User: A cysteine sits among acidic side chains on a helix of my target, a histidine phosphatase family protein from Neglectibacter timonensis. I have a 79-residue minibinder for that site.

Target: MDLFLARHGETVSNAVGRALGGGGDSPLTANGVRQAEEMGKLLAGITFDAVYSSPLGRAVDTVRIAFQGNVQPIQDERLLEIGLGDMEGLTWKEIVRQYPQSSTFMADPAAYVPPPNGEPLQEMIARIDDFLCDLAEKDYRRVLIQTHGYVLRVFYACMTDHTVAAIGRSPGYGNCEVVSYRVKKQLYVRSSGLSEKQE

Starting binder: MSRERRSLRELLSRWFLELYGKGKDAREKRMVVVEFFFLLRQLLRKGLISWEEYVEIRKLFRSYWEESRRRRRRRRRRR

Structure prediction before any mutation:
Amino acid sequence: MDLFLARHGETVSNAVGRALGGGGDSPLTANGVRQAEEMGKLLAGITFDAVYSSPLGRAVDTVRIAFQGNVQPIQDERLLEIGLGDMEGLTWKEIVRQYPQSSTFMADPAAYVPPPNGEPLQEMIARIDDFLCDLAEKDYRRVLIQTHGYVLRVFYACMTDHTVAAIGRSPGYGNCEVVSYRVKKQLYVRSSGLSEKQE
Amino acid sequence: MSRERRSLRELLSRWFLELYGKGKDAREKRMVVVEFFFLLRQLLRKGLISWEEYVEIRKLFRSYWEESRRRRRRRRRRR
Repeated sequence: MDLFLARHGETVSNAVGRALGGGGDSPLTANGVRQAEEMGKLLAGITFDAVYSSPLGRAVDTVRIAFQGNVQPIQDERLLEIGLGDMEGLTWKEIVRQYPQSSTFMADPAAYVPPPNGEPLQEMIARIDDFLCDLAEKDYRRVLIQTHGYVLRVFYACMTDHTVAAIGRSPGYGNCEVVSYRVKKQLYVRSSGLSEKQE
Repeated sequence: MSRERRSLRELLSRWFLELYGKGKDAREKRMVVVEFFFLLRQLLRKGLISWEEYVEIRKLFRSYWEESRRRRRRRRRRR
């Protein structure tokens, strides 16, 4: 099974540097719409047996734009962005000031303490792994998963050792960047990335 | 199925049910489920259980996982 993982297009919150997790939503910018159209061109000629999406509007809208409204993605709550709790909508400076032990979620996830109403990273790994287990029982050849930047880091952890520390070893992902994995039922093997070009 | 597999399943089941029963609230019980599935994944990665054994054991405890997911969705809807 070939998994294609995508981050949604640029949102207003991304453009102004405000934290946007699973507890909120933000519309795509004009640049975010263009990114989704470019992602659609990159994916043109690939036949997917299934298209999954986070239920958040920014993710669903990205897929709808990329496929010109011809695809209705299967929405799955396990694909939601990290629950940021009381950090939702804060700037990076506000997060570092108000929640210093929570500011580590990007650079040092092993030290991360969720803010009030925030999601523990172990729970996030568990829900992504549960999604992958259900997906592994399907007879699909190619699957597209439209989700979020931090979820892509958690997929990286699930493809390596399922640890919180592995989230910190993941590369960052741009808006509408697409990465791929070749997955067997019991093994995960990363393929070449798709975001620049596919060989 | 081997005797070793059945014995390991029984040990894991007793361990899970003991810890789950000690959970004080829904959050603590959910974390027991999360930690148990992480343990199963590590056993699979180390070759101590097969994929078929992993899937079978996960199915035995799927209802606890699904209940934890339903309780989170209900909280989100009420807000």

How do they meet?

Advisor: Every structure and outcome here is a prediction, and none rests on a binding measurement. The binder's second and third helices lie against the target helix carrying that cysteine, Cys133, along with Glu123, Asp129, Asp130, Asp134 and Glu137. The second also reaches the target's Asp161 and His162. Below, residues numbered under 75 are the binder's and all others are the target's.

User: What comes of Phe38 to Leu, Arg45 to Tyr and Arg58 to Glu?

Advisor: The candidate ranks far lower than the start and has no reliable pose. In the start, Phe38 rests on His162, Arg45 hydrogen-bonds to the Thr160 backbone, and Arg58 forms salt bridges with Asp130, Asp134 and Glu137. A glutamate facing three acids is the natural suspect, though it is not tested alone.

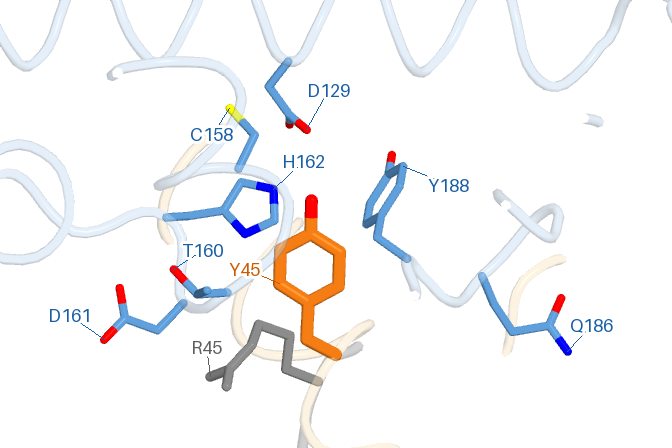
Arg45 to Tyr, overlaid on the earlier pose near Thr160, Asp161 and His162, with the old side chain gray, the new one orange and target residues blue. These views use one predicted model apiece and draw its polar contacts as dashes; the discussion ignores those that don't recur across predictions.

User: And Trp51 to His with Lys59 to His?

Advisor: Predicted affinity falls. At the start of the third helix, Trp51 covers Ala136, Lys185 and Gln186, whereas the smaller histidine reaches only Gln186. His59 loses the lysine's salt bridge to Glu137. A new hydrogen bond from Arg45 to His162 apparently does not make up the difference.

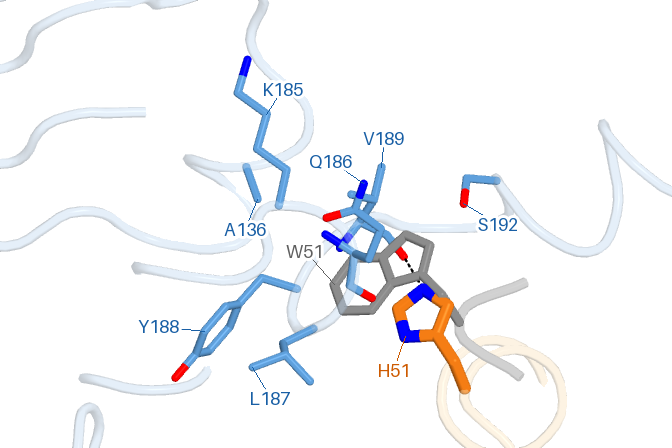
Trp51 to His, near the target's Ala136, Lys185 and Gln186.

User: What about Arg41 to Trp and Arg62 to Met?

Advisor: By the model, this candidate is far less likely to bind, and its placement is uncertain. Arg41, on the second helix, pairs with Asp129 and hydrogen-bonds to His162. Arg62, on the third, pairs with Asp130 and Asp134. Neutral replacements cannot form those salt bridges.

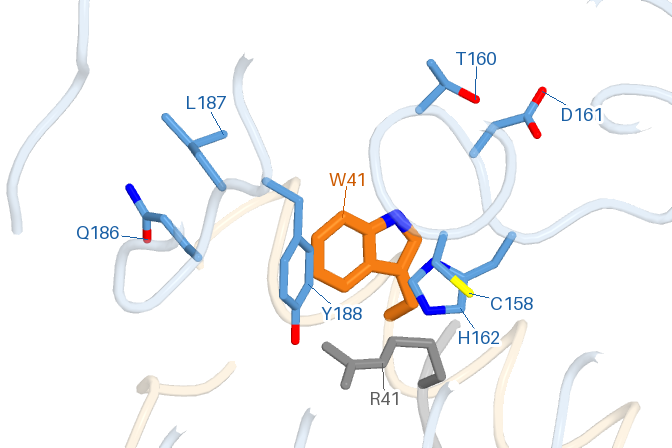
Arg41 to Trp, with the target's Asp161, His162 and Tyr188.

User: Suppose Val34 to Leu, Arg58 to Tyr and Arg72 to Phe.

Advisor: It ranks far worse, with no trustworthy pose. Val34 ordinarily nestles against Gln122, Glu123 and Ala126, where leucine may be too bulky. The aromatic rings also remove the charges that Arg58 offers its three acids and Arg72 offers Glu123. The effects cannot be separated.

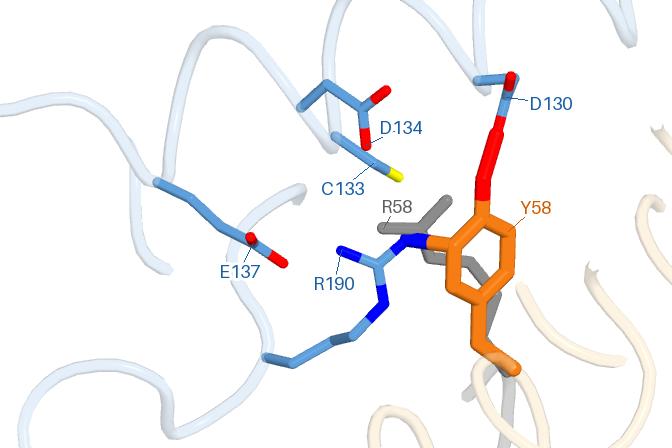
Arg58 to Tyr, facing the target's Asp130, Cys133, Asp134 and Glu137.

User: How about Phe38 to Gln, Arg41 to His and Arg62 to His?

Advisor: A much weaker binder is expected, and the model cannot settle on a pose. Histidine is shorter than arginine and mostly uncharged at neutral pH, so it probably serves the aspartates poorly. Glutamine also removes the ring lying on His162.

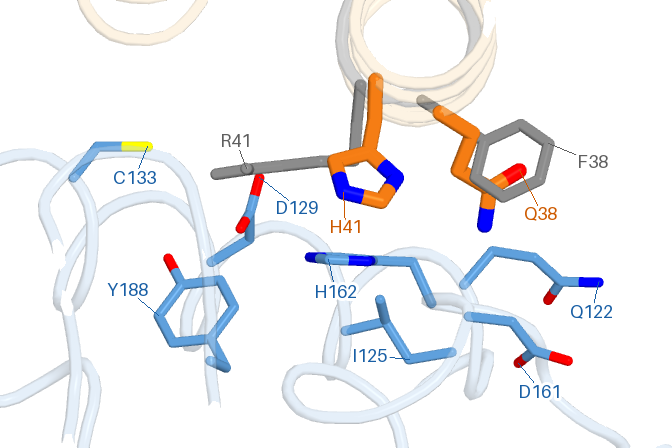
Arg41 to His and Phe38 to Gln, overlaid on the earlier pose near Gln122, Asp129 and His162.

User: And Phe38 to Glu, Arg41 to His and Arg62 to Tyr?

Advisor: Predicted affinity drops sharply, again without a dependable pose. The same two arginines are gone, and Glu38 brings negative charge toward an already acidic surface, which plausibly adds repulsion.

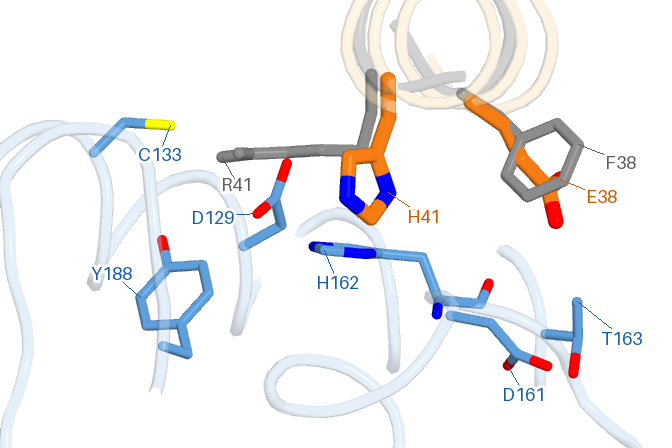
Arg41 to His and Phe38 to Glu, overlaid on the earlier pose near Asp129, Asp161 and His162.

User: What does Phe38 to Tyr do alongside Arg62 to Ile?

Advisor: The pair ranks far lower and leaves the docking unresolved. Tyrosine only adds a hydroxyl to the ring beside His162, while isoleucine cannot pair with Asp130 or Asp134. Since Arg41 is intact, this hints that charge at 62 matters in itself, although the hydroxyl could contribute.

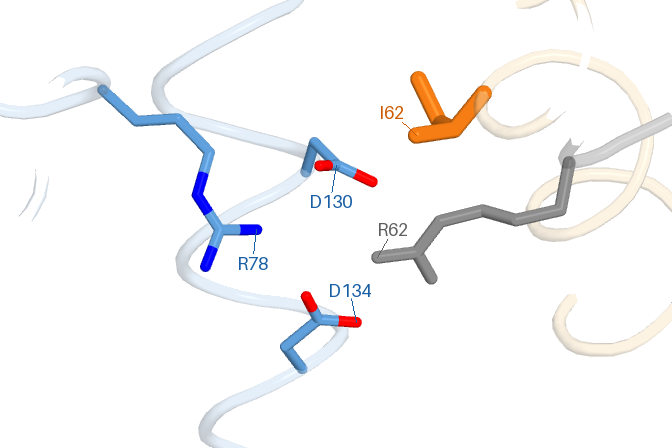
Arg62 to Ile, overlaid on the earlier pose near Arg78, Asp130 and Asp134.

User: Take Arg41 to Asn, Arg45 to Tyr and Arg62 to Asn.

Advisor: Binding becomes far less likely, by the model, and no convincing pose emerges. Asparagine can hydrogen-bond but lacks the reach and charge that arginine brings to Asp129, Asp130 and Asp134. Tyr45 also replaces the side chain bonded to the Thr160 backbone.

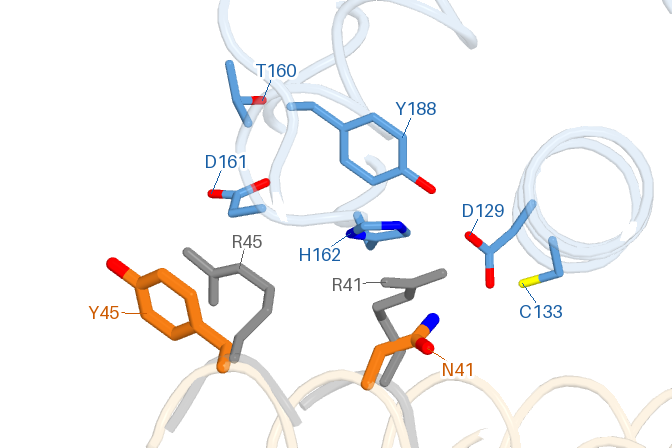
Arg41 to Asn and Arg45 to Tyr, overlaid on the earlier pose near Asp129, Thr160 and His162.

User: What happens with Phe36 to Ala and Tyr54 to His?

Advisor: This candidate ranks higher and becomes the running best. Position 36 makes no lasting target contact either way. Tyr54 hydrogen-bonds to Asp129 and leans on Cys133, while His54 merely grazes Cys133. Elsewhere, Leu44 meets Val189 and Trp51 gains a hydrogen bond to Glu137, but Trp65 loses its bond to Asp130. These exchanges do not clearly explain the gain.

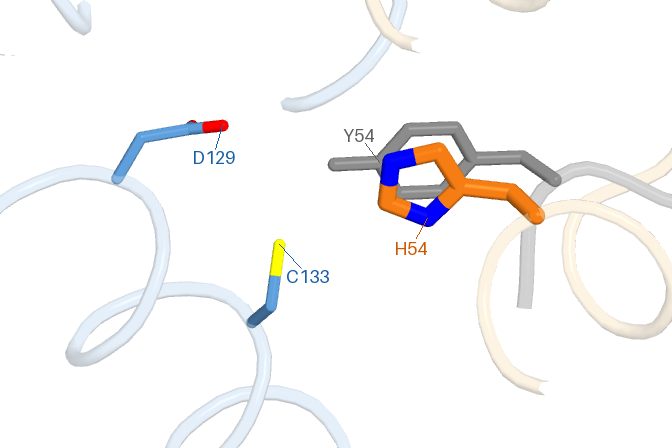
Tyr54 to His, beside the target's Asp129 and Cys133.

User: From there, what about Arg41 to Met and Arg62 to Lys?

Advisor: It ranks far worse than the running best and cannot be placed with confidence. Lysine preserves the charge facing Asp130 and Asp134, but methionine can neither pair with Asp129 nor match arginine's hydrogen bond to His162. That makes position 41 the likelier cause.

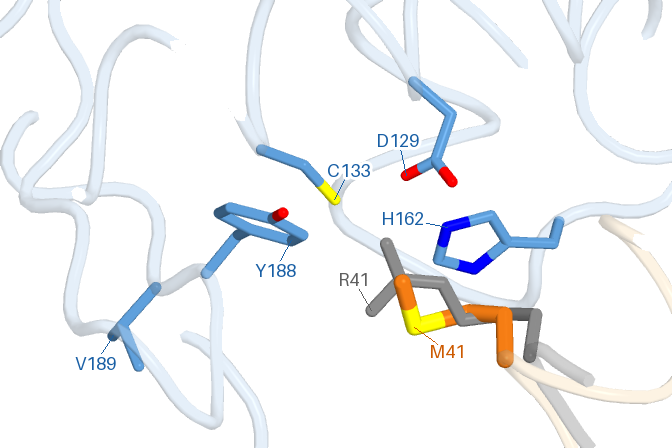
Arg41 to Met, near the target's Asp129, His162 and Tyr188.

User: And Gln42 to Glu, Arg62 to Lys and Trp65 to Tyr?

Advisor: The prediction is a weaker binder. Lys62 keeps both salt bridges, but Tyr65 gives up the tryptophan's packing on Ala126, Arg127 and Asp130, and Glu42 loses a faint touch on Asp161. Although Phe38 gains contact with Gln122 and Ile125, losing the broad indole ring may cost more.

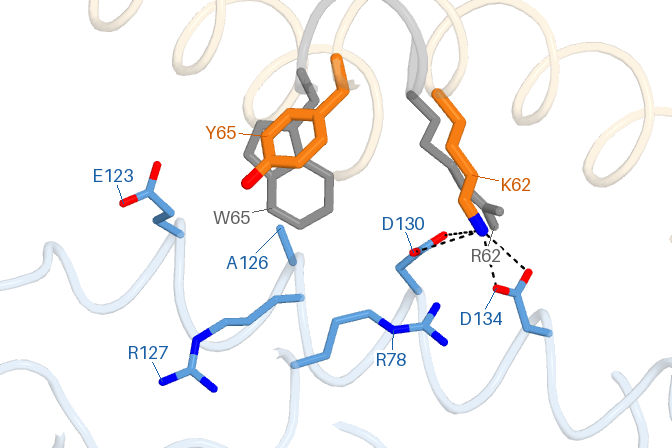
Arg62 to Lys and Trp65 to Tyr, with the target's Ala126, Arg127, Asp130 and Asp134.

User: How do Phe37 to Leu and Val55 to Lys fare?

Advisor: Predicted affinity rises, and this is now the running best. Either side chain at 37 only brushes Ala126. On the third helix, Val55 scarcely reaches Glu137, whereas lysine lies against it and forms a salt bridge. That charge pair is the probable benefit, though Leu37 may share the credit.

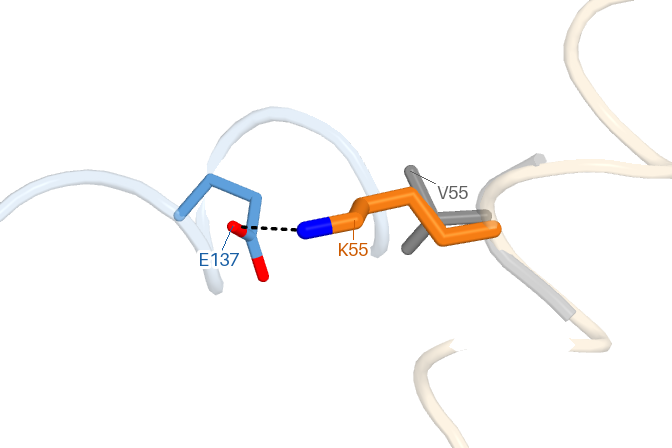
Val55 to Lys, next to the target's Glu137.

User: What about Phe38 to Leu, Arg45 to Leu and Arg62 to Lys?

Advisor: The candidate ranks better and takes over as the running best. Phe38 has only slight contact with His162 by now, while Leu38 fits against Gln122, Ile125 and Ala126. Leu45 trades the arginine's contacts with Thr160 and Asp161 for packing on His162. Lys62 retains both salt bridges, and Arg58 adds a hydrogen bond to the Asp130 backbone, though it nears the like-charged Arg78.

Better nonpolar packing on the second helix is a reasonable explanation. Leu38 and Lys62 both appear in earlier, lower-ranked candidates, which suggests their companion mutations were the trouble there.

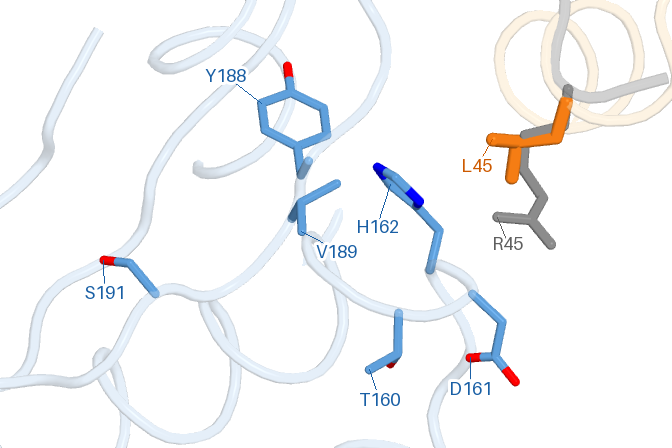
Arg45 to Leu, near the target's Thr160, Asp161 and His162.

User: And Arg30 to Gln, Val34 to Ile and Lys55 to Val?

Advisor: By the model, it is less likely to bind. Gln30 reduces a salt bridge with Glu123 to a hydrogen bond, Val55 surrenders the bridge to Glu137, and Trp51 comes off Cys133. Ile34 keeps all of valine's partners, so the lost charge pairs seem the better explanation.

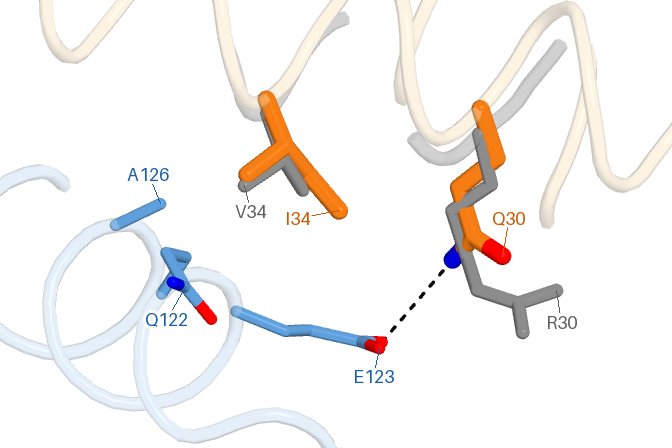
Val34 to Ile and Arg30 to Gln, against the target's Gln122, Glu123 and Ala126.

User: Consider Arg30 to Asn, Met31 to Lys and Arg58 to Phe.

Advisor: Predicted affinity falls steeply. Asn30 offers Glu123 only a hydrogen bond, and Lys31 loses methionine's contact with Pro120. Phe58 still lies on Asp130 and Cys133 but cannot bridge the aspartates, so packing alone seems insufficient there. Trp51 also loses its packing on Cys133, and Lys55 its packing on Glu137.

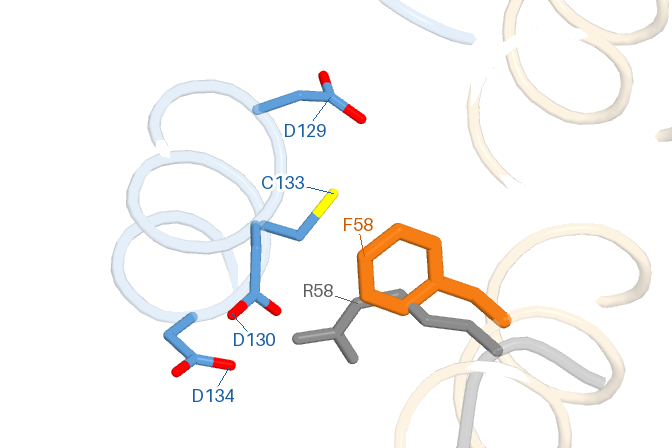
Arg58 to Phe, over the target's Asp130, Cys133 and Asp134.

User: What comes of Arg30 to Tyr, Leu45 to Glu and Arg58 to Lys?

Advisor: It ranks far lower, and the binder shifts on the target. Tyr30 and Glu45 hydrogen-bond to Glu123 and His162 respectively, replacing a salt bridge and a nonpolar contact. Arg72 picks up Glu123, while Val34 leaves Ala126. Lys58 pairs with Asp130 alone, losing Asp134 and Cys133. Arginine's forked tip may be what spans both acids, though the other mutations cloud the comparison.

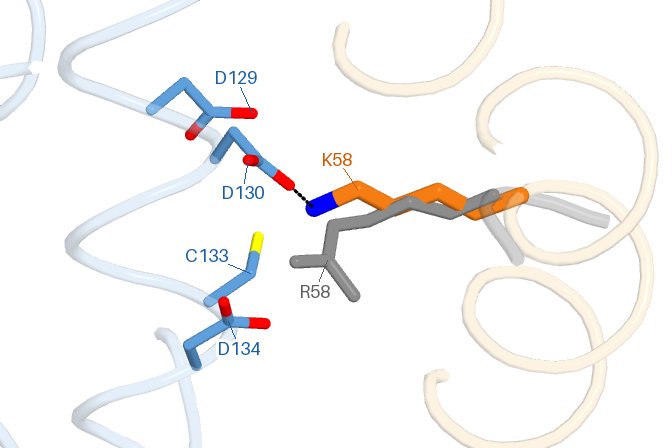
Arg58 to Lys, near the target's Asp130, Cys133 and Asp134.

User: How about Val34 to Thr, Gln42 to Arg and Trp51 to His?

Advisor: This one is expected to be a weaker binder. The more polar Thr34 loses Ala126, and Arg42 loses glutamine's hydrogen bond to the Asp161 backbone. His51 just skims Lys185, where tryptophan covers Cys133, Ala136 and Gln186, echoing the earlier loss of packing with histidine. Leu45 also slips off His162.

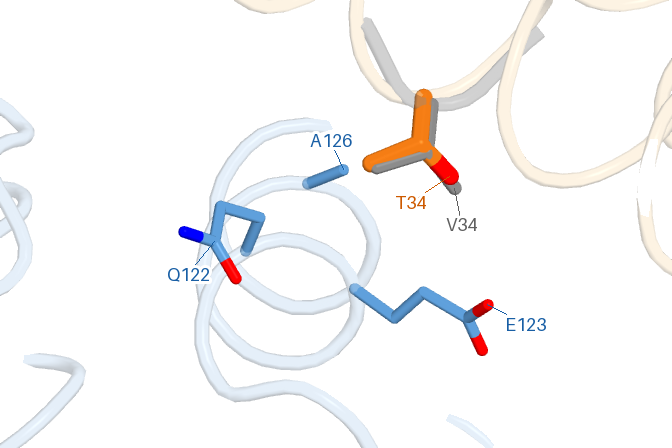
Val34 to Thr, with the target's Gln122, Glu123 and Ala126.

User: And Leu45 to Lys, Lys55 to Met and Arg58 to Ile?

Advisor: The candidate ranks far worse, with no credible pose. Lysine replaces the leucine resting on His162, while Met55 and Ile58 remove the charges facing Glu137, Asp130 and Asp134. Leaving those acids short of partners probably matters most.

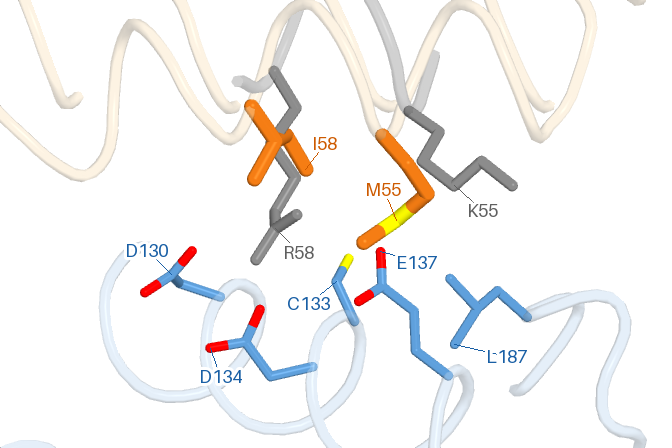
Arg58 to Ile and Lys55 to Met, near the target's Asp130, Asp134 and Glu137.

User: Which design comes out best overall?

Advisor: The one carrying Phe36 to Ala, Phe37 to Leu, Phe38 to Leu, Arg45 to Leu, Tyr54 to His, Val55 to Lys and Arg62 to Lys. It ranks far higher than the start, and its predicted interface is confident.

Final binder: MSRERRSLRELLSRWFLELYGKGKDAREKRMVVVEALLLLRQLLLKGLISWEEHKEIRKLFKSYWEESRRRRRRRRRRR

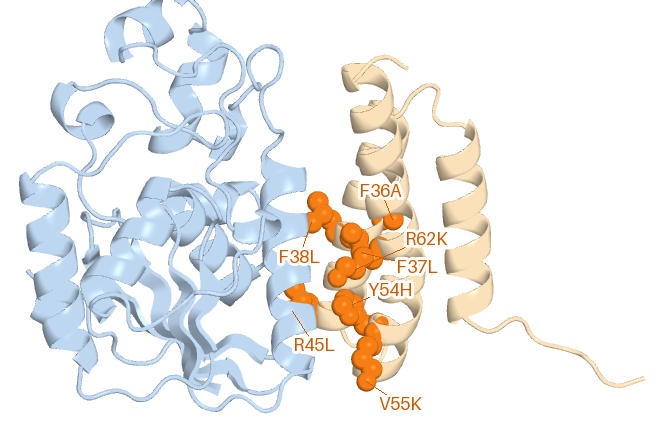
The final complex, with the target pale blue, the binder pale orange and side chains that differ from the start as orange spheres.

User: So what does this target want from a binder?

Advisor: The predictions favor positive charges matched to its acids: Arg41 for Asp129, Arg58 for Asp130 and Asp134, and lysine or arginine at 62 for the same pair. Lys55 at Glu137 and Arg30 at Glu123 extend the pattern.

Around those charges, they favor nonpolar packing: valine at 34 and leucine at 38 near Gln122 and Ala126, leucine at 45 on His162, and tryptophans at 51 and 65, over Cys133 and Arg127 respectively. Gln42 supplies a hydrogen bond to the Asp161 backbone.

Every candidate that replaces Arg41 or Arg58, or puts a neutral residue at 62, ranks far lower. Because mutations always come in groups, these preferences remain inferences, but the predictions argue against removing those charges, shrinking the tryptophans or pointing new acids at this acidic site.